Designing a nanobody against cobalt-precorrin-8 methylmutase

An aspartate sits in a surface loop of cobalt-precorrin-8 methylmutase, and the CDR2 loop of our starting nanobody gathers around it with hydrogen bonds. Every structure here is computed, and every change in binding is a prediction, with nothing measured.

Target sequence: MSYERRPMSIEQKSFEIITQEMGSAIDAFDATLQPVVKRVIHTTADFEYTDLLDFSDDAVQSTFDALKSGCKIYCDTNMIVNGLSKVALGKFSCKPYCLVSDEDVSKEAKERGVTRSIVGMEHAAKDPETKIFLIGNAPTALYTLLEMIKSGDCAKPSLIVAVPVGFVGAAESKEEVLKYDVPYIRVRGRKGGSTVAVAILHGLIYQIFQREGI

Starting nanobody: QVQLQESGGGLVQAGGSLRLSCAASGRTYIIRGMGWFRQAPGKEREFVAAITRRSGSTKYVDSVKGRFTISRDNSKNTVYLEMNSLKPEDTAVYYCGAFALGGLKGIYESIYAYWGQGTQVTVSS

In silico complex, binder last:
Amino acid sequence: MSYERRPMSIEQKSFEIITQEMGSAIDAFDATLQPVVKRVIHTTADFEYTDLLDFSDDAVQSTFDALKSGCKIYCDTNMIVNGLSKVALGKFSCKPYCLVSDEDVSKEAKERGVTRSIVGMEHAAKDPETKIFLIGNAPTALYTLLEMIKSGDCAKPSLIVAVPVGFVGAAESKEEVLKYDVPYIRVRGRKGGSTVAVAILHGLIYQIFQREGI
Amino acid sequence: QVQLQESGGGLVQAGGSLRLSCAASGRTYIIRGMGWFRQAPGKEREFVAAITRRSGSTKYVDSVKGRFTISRDNSKNTVYLEMNSLKPEDTAVYYCGAFALGGLKGIYESIYAYWGQGTQVTVSS
Repeated sequence: MSYERRPMSIEQKSFEIITQEMGSAIDAFDATLQPVVKRVIHTTADFEYTDLLDFSDDAVQSTFDALKSGCKIYCDTNMIVNGLSKVALGKFSCKPYCLVSDEDVSKEAKERGVTRSIVGMEHAAKDPETKIFLIGNAPTALYTLLEMIKSGDCAKPSLIVAVPVGFVGAAESKEEVLKYDVPYIRVRGRKGGSTVAVAILHGLIYQIFQREGI
Repeated sequence: QVQLQESGGGLVQAGGSLRLSCAASGRTYIIRGMGWFRQAPGKEREFVAAITRRSGSTKYVDSVKGRFTISRDNSKNTVYLEMNSLKPEDTAVYYCGAFALGGLKGIYESIYAYWGQGTQVTVSS
């Protein structure tokens, strides 16, 4: 019995091209991180990410433990929520969510005179089931999370994916992560974005979730 | 800016022991790991041992396994290389290095962004 693999063959060919163009540069990365690096390059077509990605040495194991526990995953944009594989997350009973369009968050943000990104993150960080934070857009969301960790207003996350993209505050906010004792994956500088956050989580979860051809 | 200062080198007879230290100063929070390399006269610099900052995971070159132990004290931003059962072929200048990007294997010299001045280890027969 033959099985059609056309979607996987396209992705496999992309990864083969990426591997060939990286040459020995990929060998410098730990084996469990190589799929993450390749998936970010696959998504962006940008080899500069080999120089920009930075991983805490506990990021992989802490993330696998959290995913296997069935945690909630806060995303600072709905684009991240929509980009994540429902099949893979569903296998582990993980729930991605975003609060920036939540009506109660919008009302509180107006009353306090702060952004919805700040208020949404405060609510997410106070939820003990939220263990993974994917930050692809808002430096203020990242700063809010770090401040709450410092003050003890939330539990230590199992992973912060710190990849806000932009010219204002993004690079600085990602450097701030280094001052905290938390598992992280970040992109240095101005690059990042929702699609990079998705690629990072997929590069991890597909190591513990077997995908079929499509 | 990160500065690294090695200490503890010297002359020792074969079979003896030495302990090297490398203290980091400056922006030490950017360090993801530290390692030791050595260079004998007329040879290329070679990897000896490395340790990561957060987990303390270690790597060693095969020729020193069982004889050398790398360790760290994060509160002092210092790594140590305990060298036992020293052989004349261990004679070299030992360099401390630090890398600032995580997820990279500490065995590759090219990932190290900061280097000390080196300390001489001489093992007499």

That aspartate is the target's D57, and it has acidic company in D54, D58 and D181. The binder's CDR1 lies against target L178 and K179, while CDR3 reaches from target D54 to the stretch between D27 and D30. Numbering runs sequentially along each chain, without an antibody scheme. Substitutions are always in the binder, and each candidate is built on and compared with the current lead, initially the starting nanobody.

1. Does R32V/L101Y/Y108G push affinity up or down? Binder R32 forms a salt bridge with target D54 and a hydrogen bond to Y184, L101 rests against target D54 and R188, and Y108 against target D27 and A28. Far down, the prediction says. No reliable pose emerges. Losing both a charge pair and an aromatic contact is a plausible cause, though the substitutions cannot be judged separately.

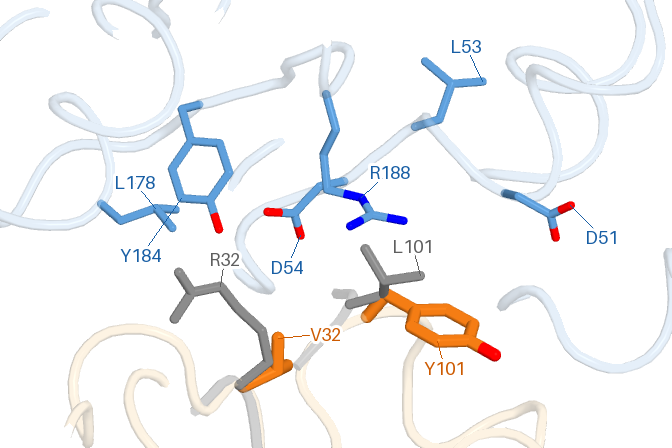
L101Y and R32V laid onto the earlier pose near target D54, Y184 and R188, with old side chains gray, new ones orange and target residues blue. Here and below, any dashes link polar atoms that lie close in one sampled model; the text goes by what most predictions agree on, which may be fewer bonds.

2. Would we regret ordering R32K/R54N/L101F? Besides revisiting R32 and L101, it replaces binder R54, which forms salt bridges with target D58 and D181. Probably, since predicted binding gets worse. K32 keeps the bond to target Y184 but loses the salt bridge, N54 hydrogen-bonds to target D58 but lets go of D181, and F101 leans on target L53 and R188. Giving up charge pairs on so acidic a surface may be the cost.

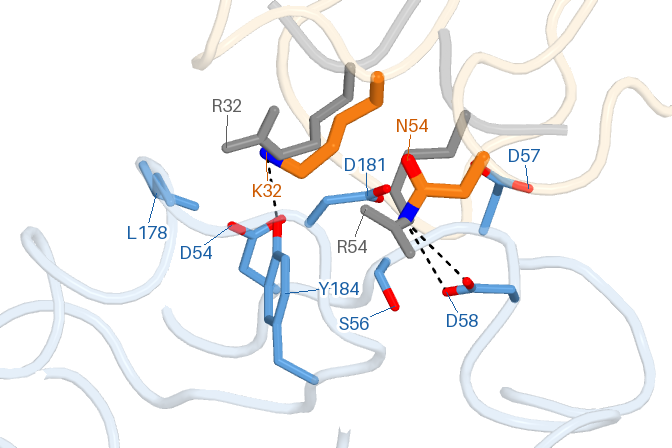
R54N and R32K with target D54, D58, D181 and Y184.

3. Is there any benefit from G102N, at a binder glycine whose backbone hydrogen-bonds to target D54? None: it is a large predicted liability. The complex can no longer be modelled with confidence. Glycine needs little room and allows unusual backbone angles, and this part of CDR3 may depend on either property.

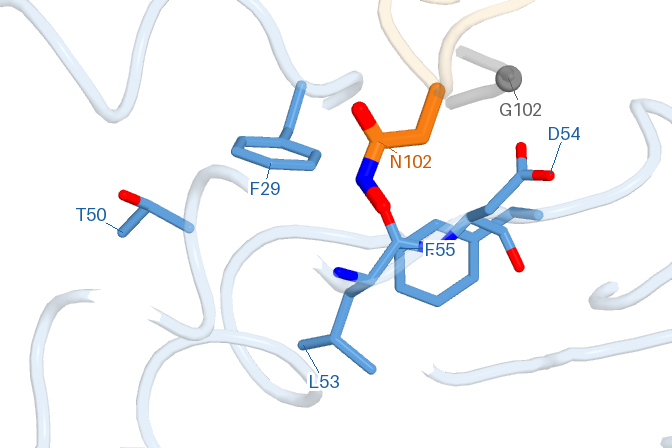
G102N with target L53, D54 and F55.

4. If we make I30M/L101Q/G102M, does binding suffer? Binder I30 only grazes target L178, while L101 and G102 both meet target D54. Yes, predicted binding suffers badly. There is no dependable pose to inspect. Losing G102 was damaging alone and could suffice here, but the other substitutions may contribute.

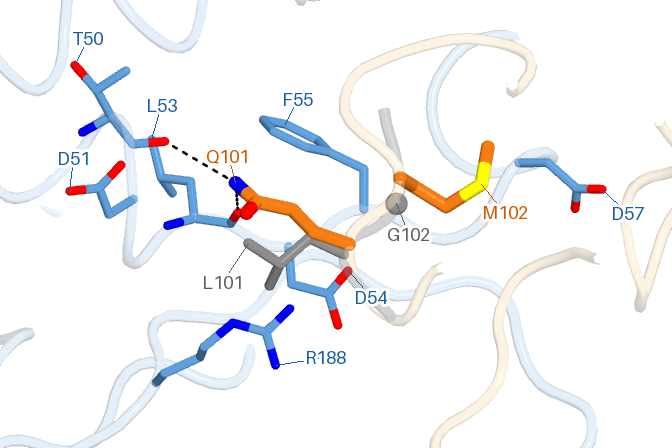
G102M and L101Q with target D54, F55 and R188.

5. Is K105H bad news? Binder K105 hydrogen-bonds to the backbone of target D27 and A28 and lies along A28, F29 and D30. Yes, modelled binding falls. The new pose is uncertain, but a shorter, mostly neutral histidine presumably cannot match lysine's reach and charge beside these aspartates.

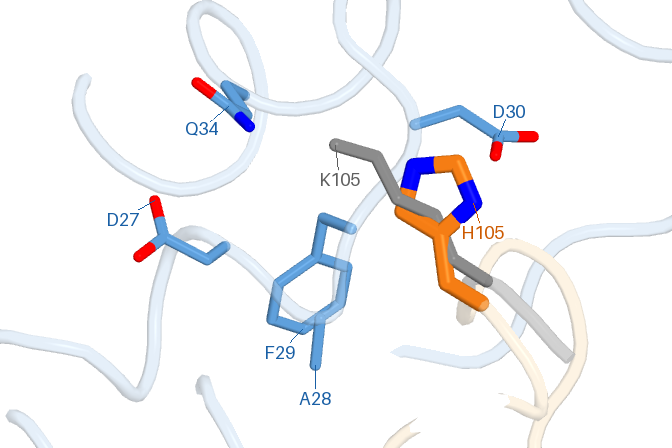
K105H with target D27, A28, F29 and D30.

6. What does I30P/S55V do to the bound state? Binder I30 brushes target L178, and S55 hydrogen-bonds to target D57 through both backbone and side chain. The bound state is predicted to be destabilised. P30 still brushes L178, while V55 keeps the backbone bond and trades the hydroxyl's bond for packing against target D57 and D58. Proline may strain CDR1, though this pair does not isolate the cause.

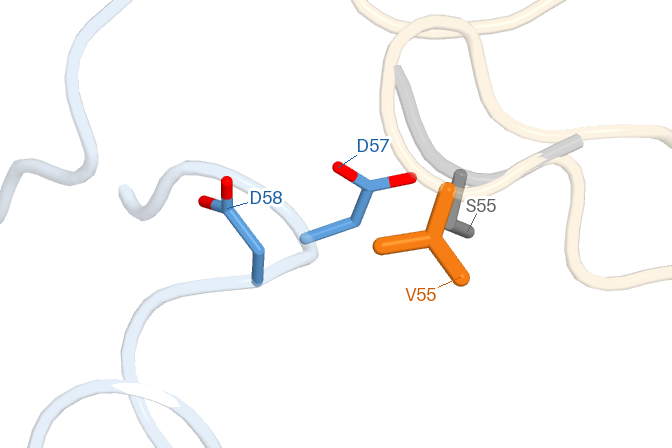
S55V with target D57 and D58.

7. Which way does R53Y/R54K/S55H move affinity? Binder R53 hardly reaches target D57, R54 pairs with target D58 and D181, and S55 bonds to D57. Sharply down, by prediction. With no trustworthy pose, we can only suspect that rewriting consecutive residues spoils the fit of CDR2 around the aspartates.

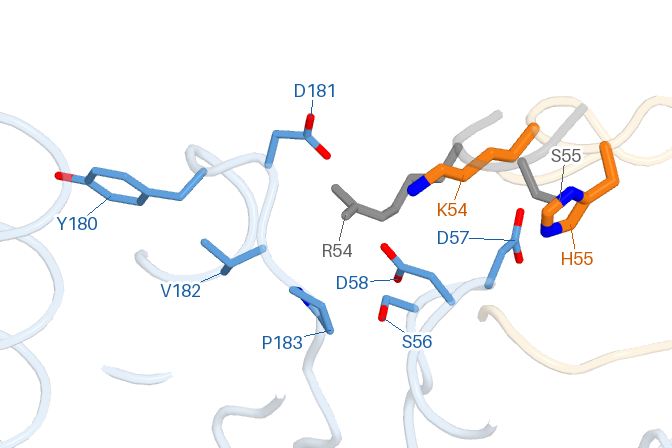
R54K and S55H with target D57, D58 and D181.

8. Would I30S be a purchase to regret, given that the isoleucine makes only glancing contact with target L178? Probably, as computed binding weakens. The binder's placement becomes uncertain, and so light a contact does not explain why. Perhaps isoleucine helps CDR1 hold its shape.

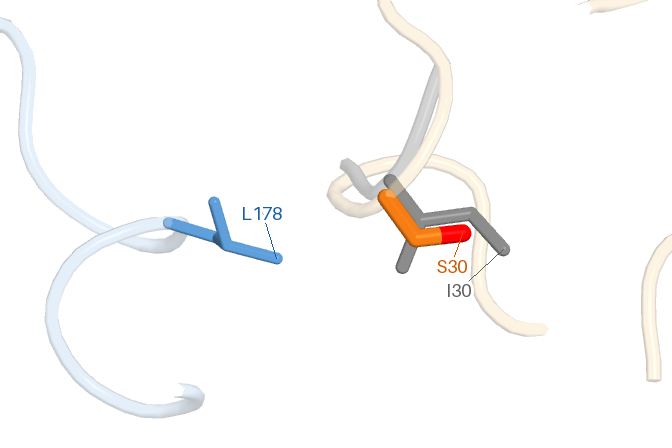
I30S with target L178.

9. Does binding gain anything from R32D/Y108G? Binder R32 engages target D54 and Y184, and Y108 covers target D27 and A28. Nothing: the predicted loss is large. No convincing pose is found. An aspartate facing target D54 would probably be repelled, and glycine removes the tyrosine's packing surface, so either could be responsible.

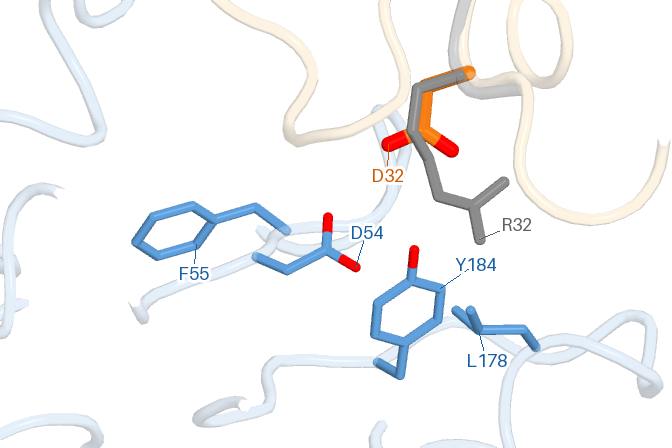
R32D laid onto the earlier pose near target D54, L178 and Y184.

10. Would binding suffer from S57N, at a binder serine that has no steady contact with the target? No, it is predicted to improve, and this candidate becomes the current lead. Binder N57 just reaches target D57, and the backbone of binder R53 gains a hydrogen bond to that same aspartate. The benefit may be indirect, through a better-seated CDR2.

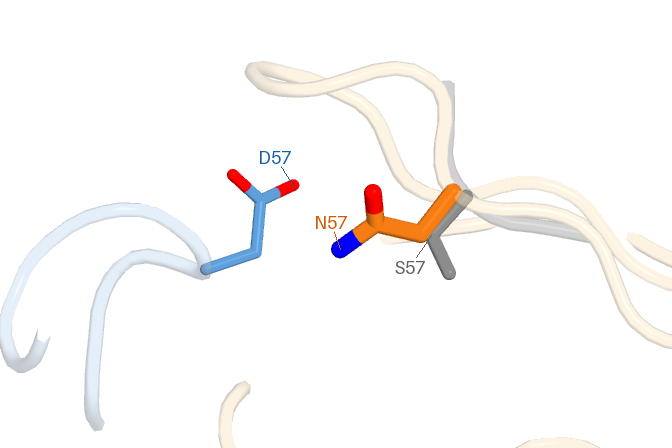
Binder S57N with target D57.

11. Does S55I/A100L/G106L spell trouble? Binder S55 hydrogen-bonds to target D57, A100 skims target D54, and G106 has no lasting partner. No, predicted binding rises, and all three join the current lead. I55 keeps the backbone bond and settles against target D57 and D58, while the leucines add no contacts. Elsewhere, binder R27 gains a salt bridge to target E175, binder R32 replaces Y29 against target L178, and R53 loses its new bond. The loops may have resettled favorably, but valine at 55 packed similarly in a weaker candidate, so isoleucine cannot simply take the credit.

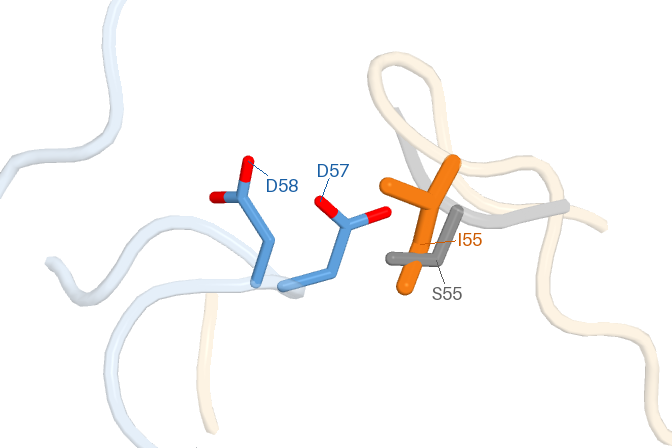
S55I with target D57 and D58.

12. How would you describe the effect of G103A, where the binder's glycine bonds backbone to backbone with target D30? The modelled bound state is greatly destabilised. A103 loses that bond and lies against target L33 and F55, and the salt bridge from binder R27 to target E175 disappears. Even a methyl group seems enough to displace the loop.

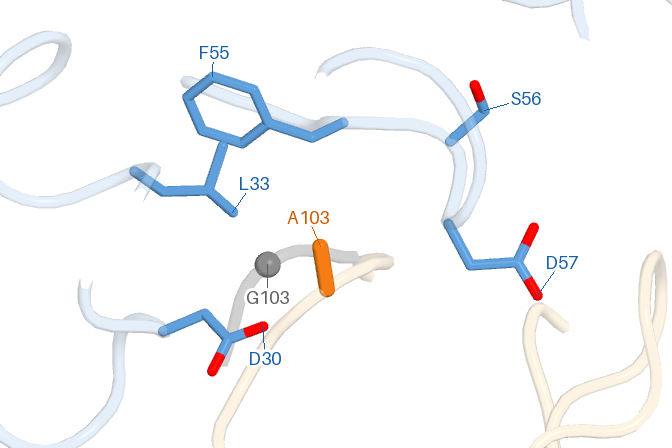
G103A with target D30, L33 and F55.

13. Do you expect G102T to raise affinity or lower it? In the current lead, this glycine's backbone bonds to both target D54 and the backbone of F55. It lowers predicted affinity steeply. No pose is secure. As with asparagine, the likely difficulty is fitting a side chain where the two chains approach so closely.

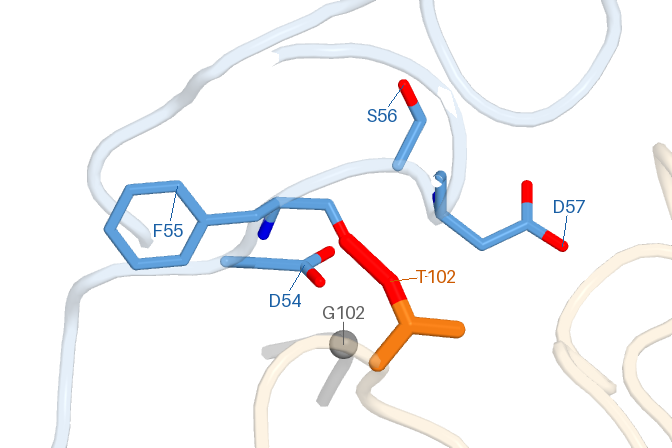
G102T with target D54, F55 and S56.

14. Would we be sorry to have ordered R53W/L101R? Binder R53 lightly touches target D57, and L101 sits against target D54 and R188. No, predicted binding improves, and both enter the current lead. W53 remains marginal, but R101 keeps the leucine's contacts and hydrogen-bonds to the backbone of target T50, D51 and L53. Binder Y29 also regains target L178. Arginine's long reach to backbone carbonyls plausibly outweighs the like charge of nearby target R188, although W53 may share the credit.

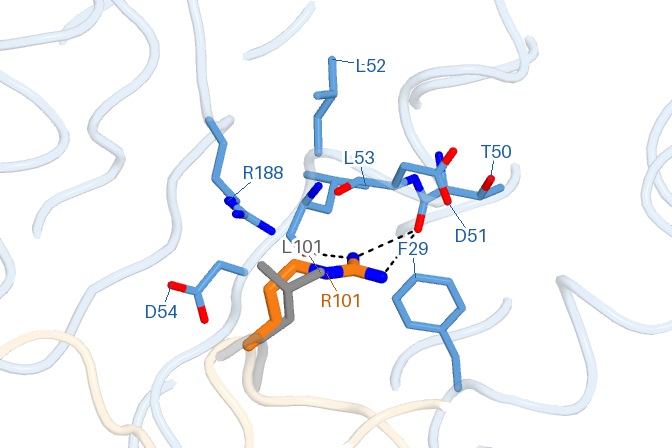
L101R with target T50, D51, L53, D54 and R188.

15. Is anything gained by R101A/G103R? Binder R101 holds the target backbone around D51, and G103 holds it at D30. No, this is a severe predicted liability. A101 loses the arginine's hydrogen bonds. R103 keeps the bond to target D30 and reaches T50, but neighbouring binder L104 moves from target A28 and F29 to L33 and D57. Relocating the arginine apparently rearranges CDR3 without replacing its anchor.

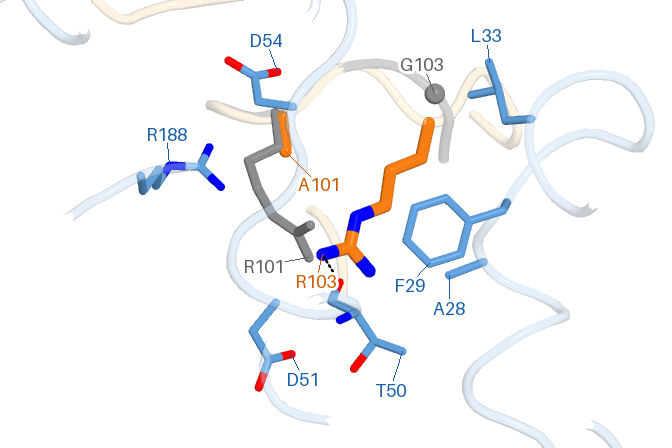
R101A and G103R with target A28, F29, T50 and D54.

16. Would R32L hurt binding? In the current lead, binder R32 lies against target L178 and hydrogen-bonds to Y184. Yes, heavily, according to the prediction. L32 makes only faint contacts with target D54, F55, S56 and Y184, and binder R54 loses its packing against target D181 and V182. Leucine probably lacks both the length and the polar tip that this position uses.

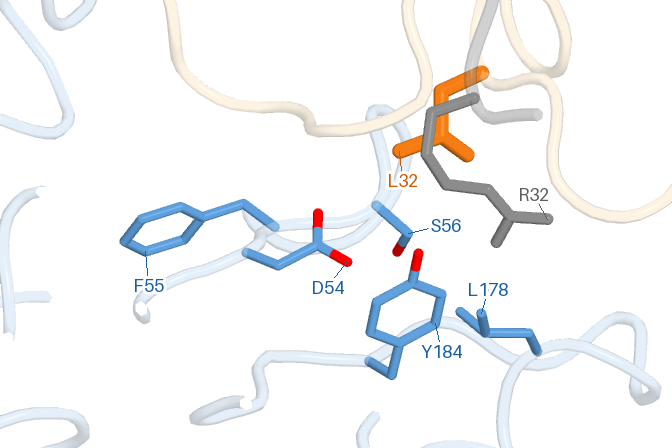
R32L with target D54, L178 and Y184.

17. Is Y29L/T52I/R54Y good news or bad? Binder Y29 rests on target L178 and K179, T52 hydrogen-bonds to target D57, and R54 bridges target D58 and D181. Bad, with a large drop in expected binding. The pose is unresolved. An aromatic contact, a hydrogen bond and a positive charge are all at stake together, so we cannot apportion the loss.

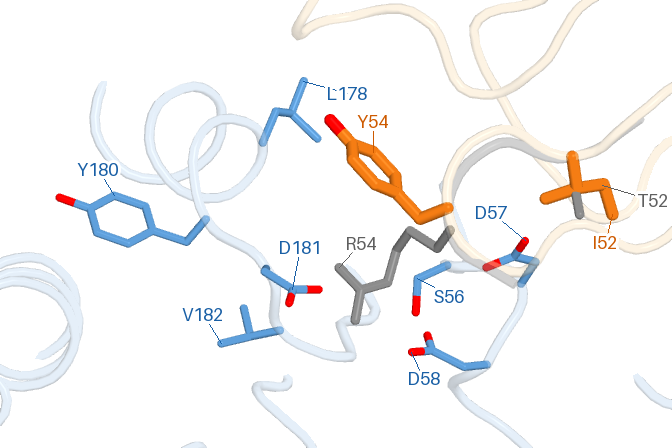
R54Y and T52I laid onto the earlier pose near target D57, D58 and D181.

18. How does the bound state respond to R54K/G102N? Binder R54 pairs with target D58 and D181, and G102 bonds to target D54 and F55. It is strongly destabilised in the prediction. K54 preserves the salt bridges, whereas N102 loses the bond to target D54 and leans on S56 and D57. Binder Y29 and I30 also lose their packing against target L178. Since G102N was harmful alone, it is the likelier cause.

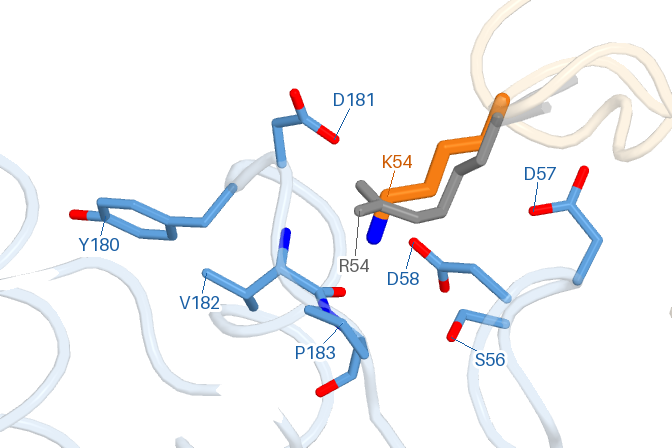
R54K with target D57, D58, D181 and V182.

The best design overall is candidate 14, which carries R53W/S55I/S57N/A100L/L101R/G106L and is predicted to bind far better than the starting nanobody.

Final sequence: QVQLQESGGGLVQAGGSLRLSCAASGRTYIIRGMGWFRQAPGKEREFVAAITWRIGNTKYVDSVKGRFTISRDNSKNTVYLEMNSLKPEDTAVYYCGAFLRGGLKLIYESIYAYWGQGTQVTVSS

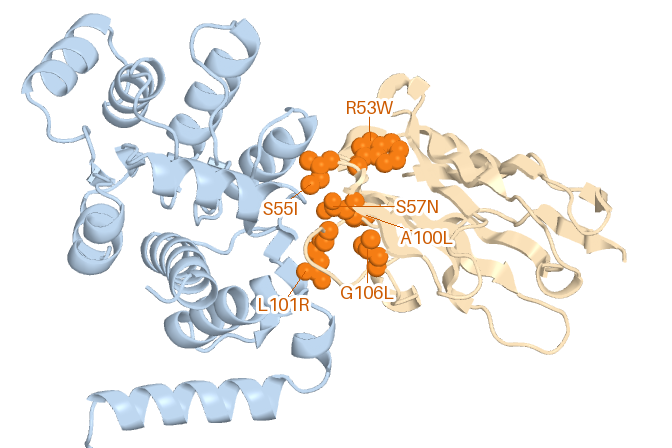
The whole final complex, with the target pale blue, the binder pale orange and side chains that differ from the start as orange spheres.

So what does this target want from a binder? The predictions favor long, positively charged side chains that reach its carboxylates and exposed backbone. These are binder R54 at target D58 and D181, R101 at the target backbone from T50 to L53, K105 at target D27 and A28, and R32, which meets target L178 and Y184. They also favor glycine at binder positions 102 and 103, where CDR3 bonds through its own backbone to target D54, F55 and D30.

Around target D57, the favored CDR2 combines the hydroxyl of T52, backbone bonds from R54 and I55, and a nearby asparagine at 57. Hydrophobic side chains cover the edges, with binder Y29 and I30 on target L178, and binder L104 and Y108 on target A28. Binder W53, I55, L100 and L106 arrived in combinations, so their individual worth is unknown. The predictions argue against adding side chains to the paired glycines, shortening or neutralising the basic residues, and assuming that a light contact such as that of binder I30 is free to change.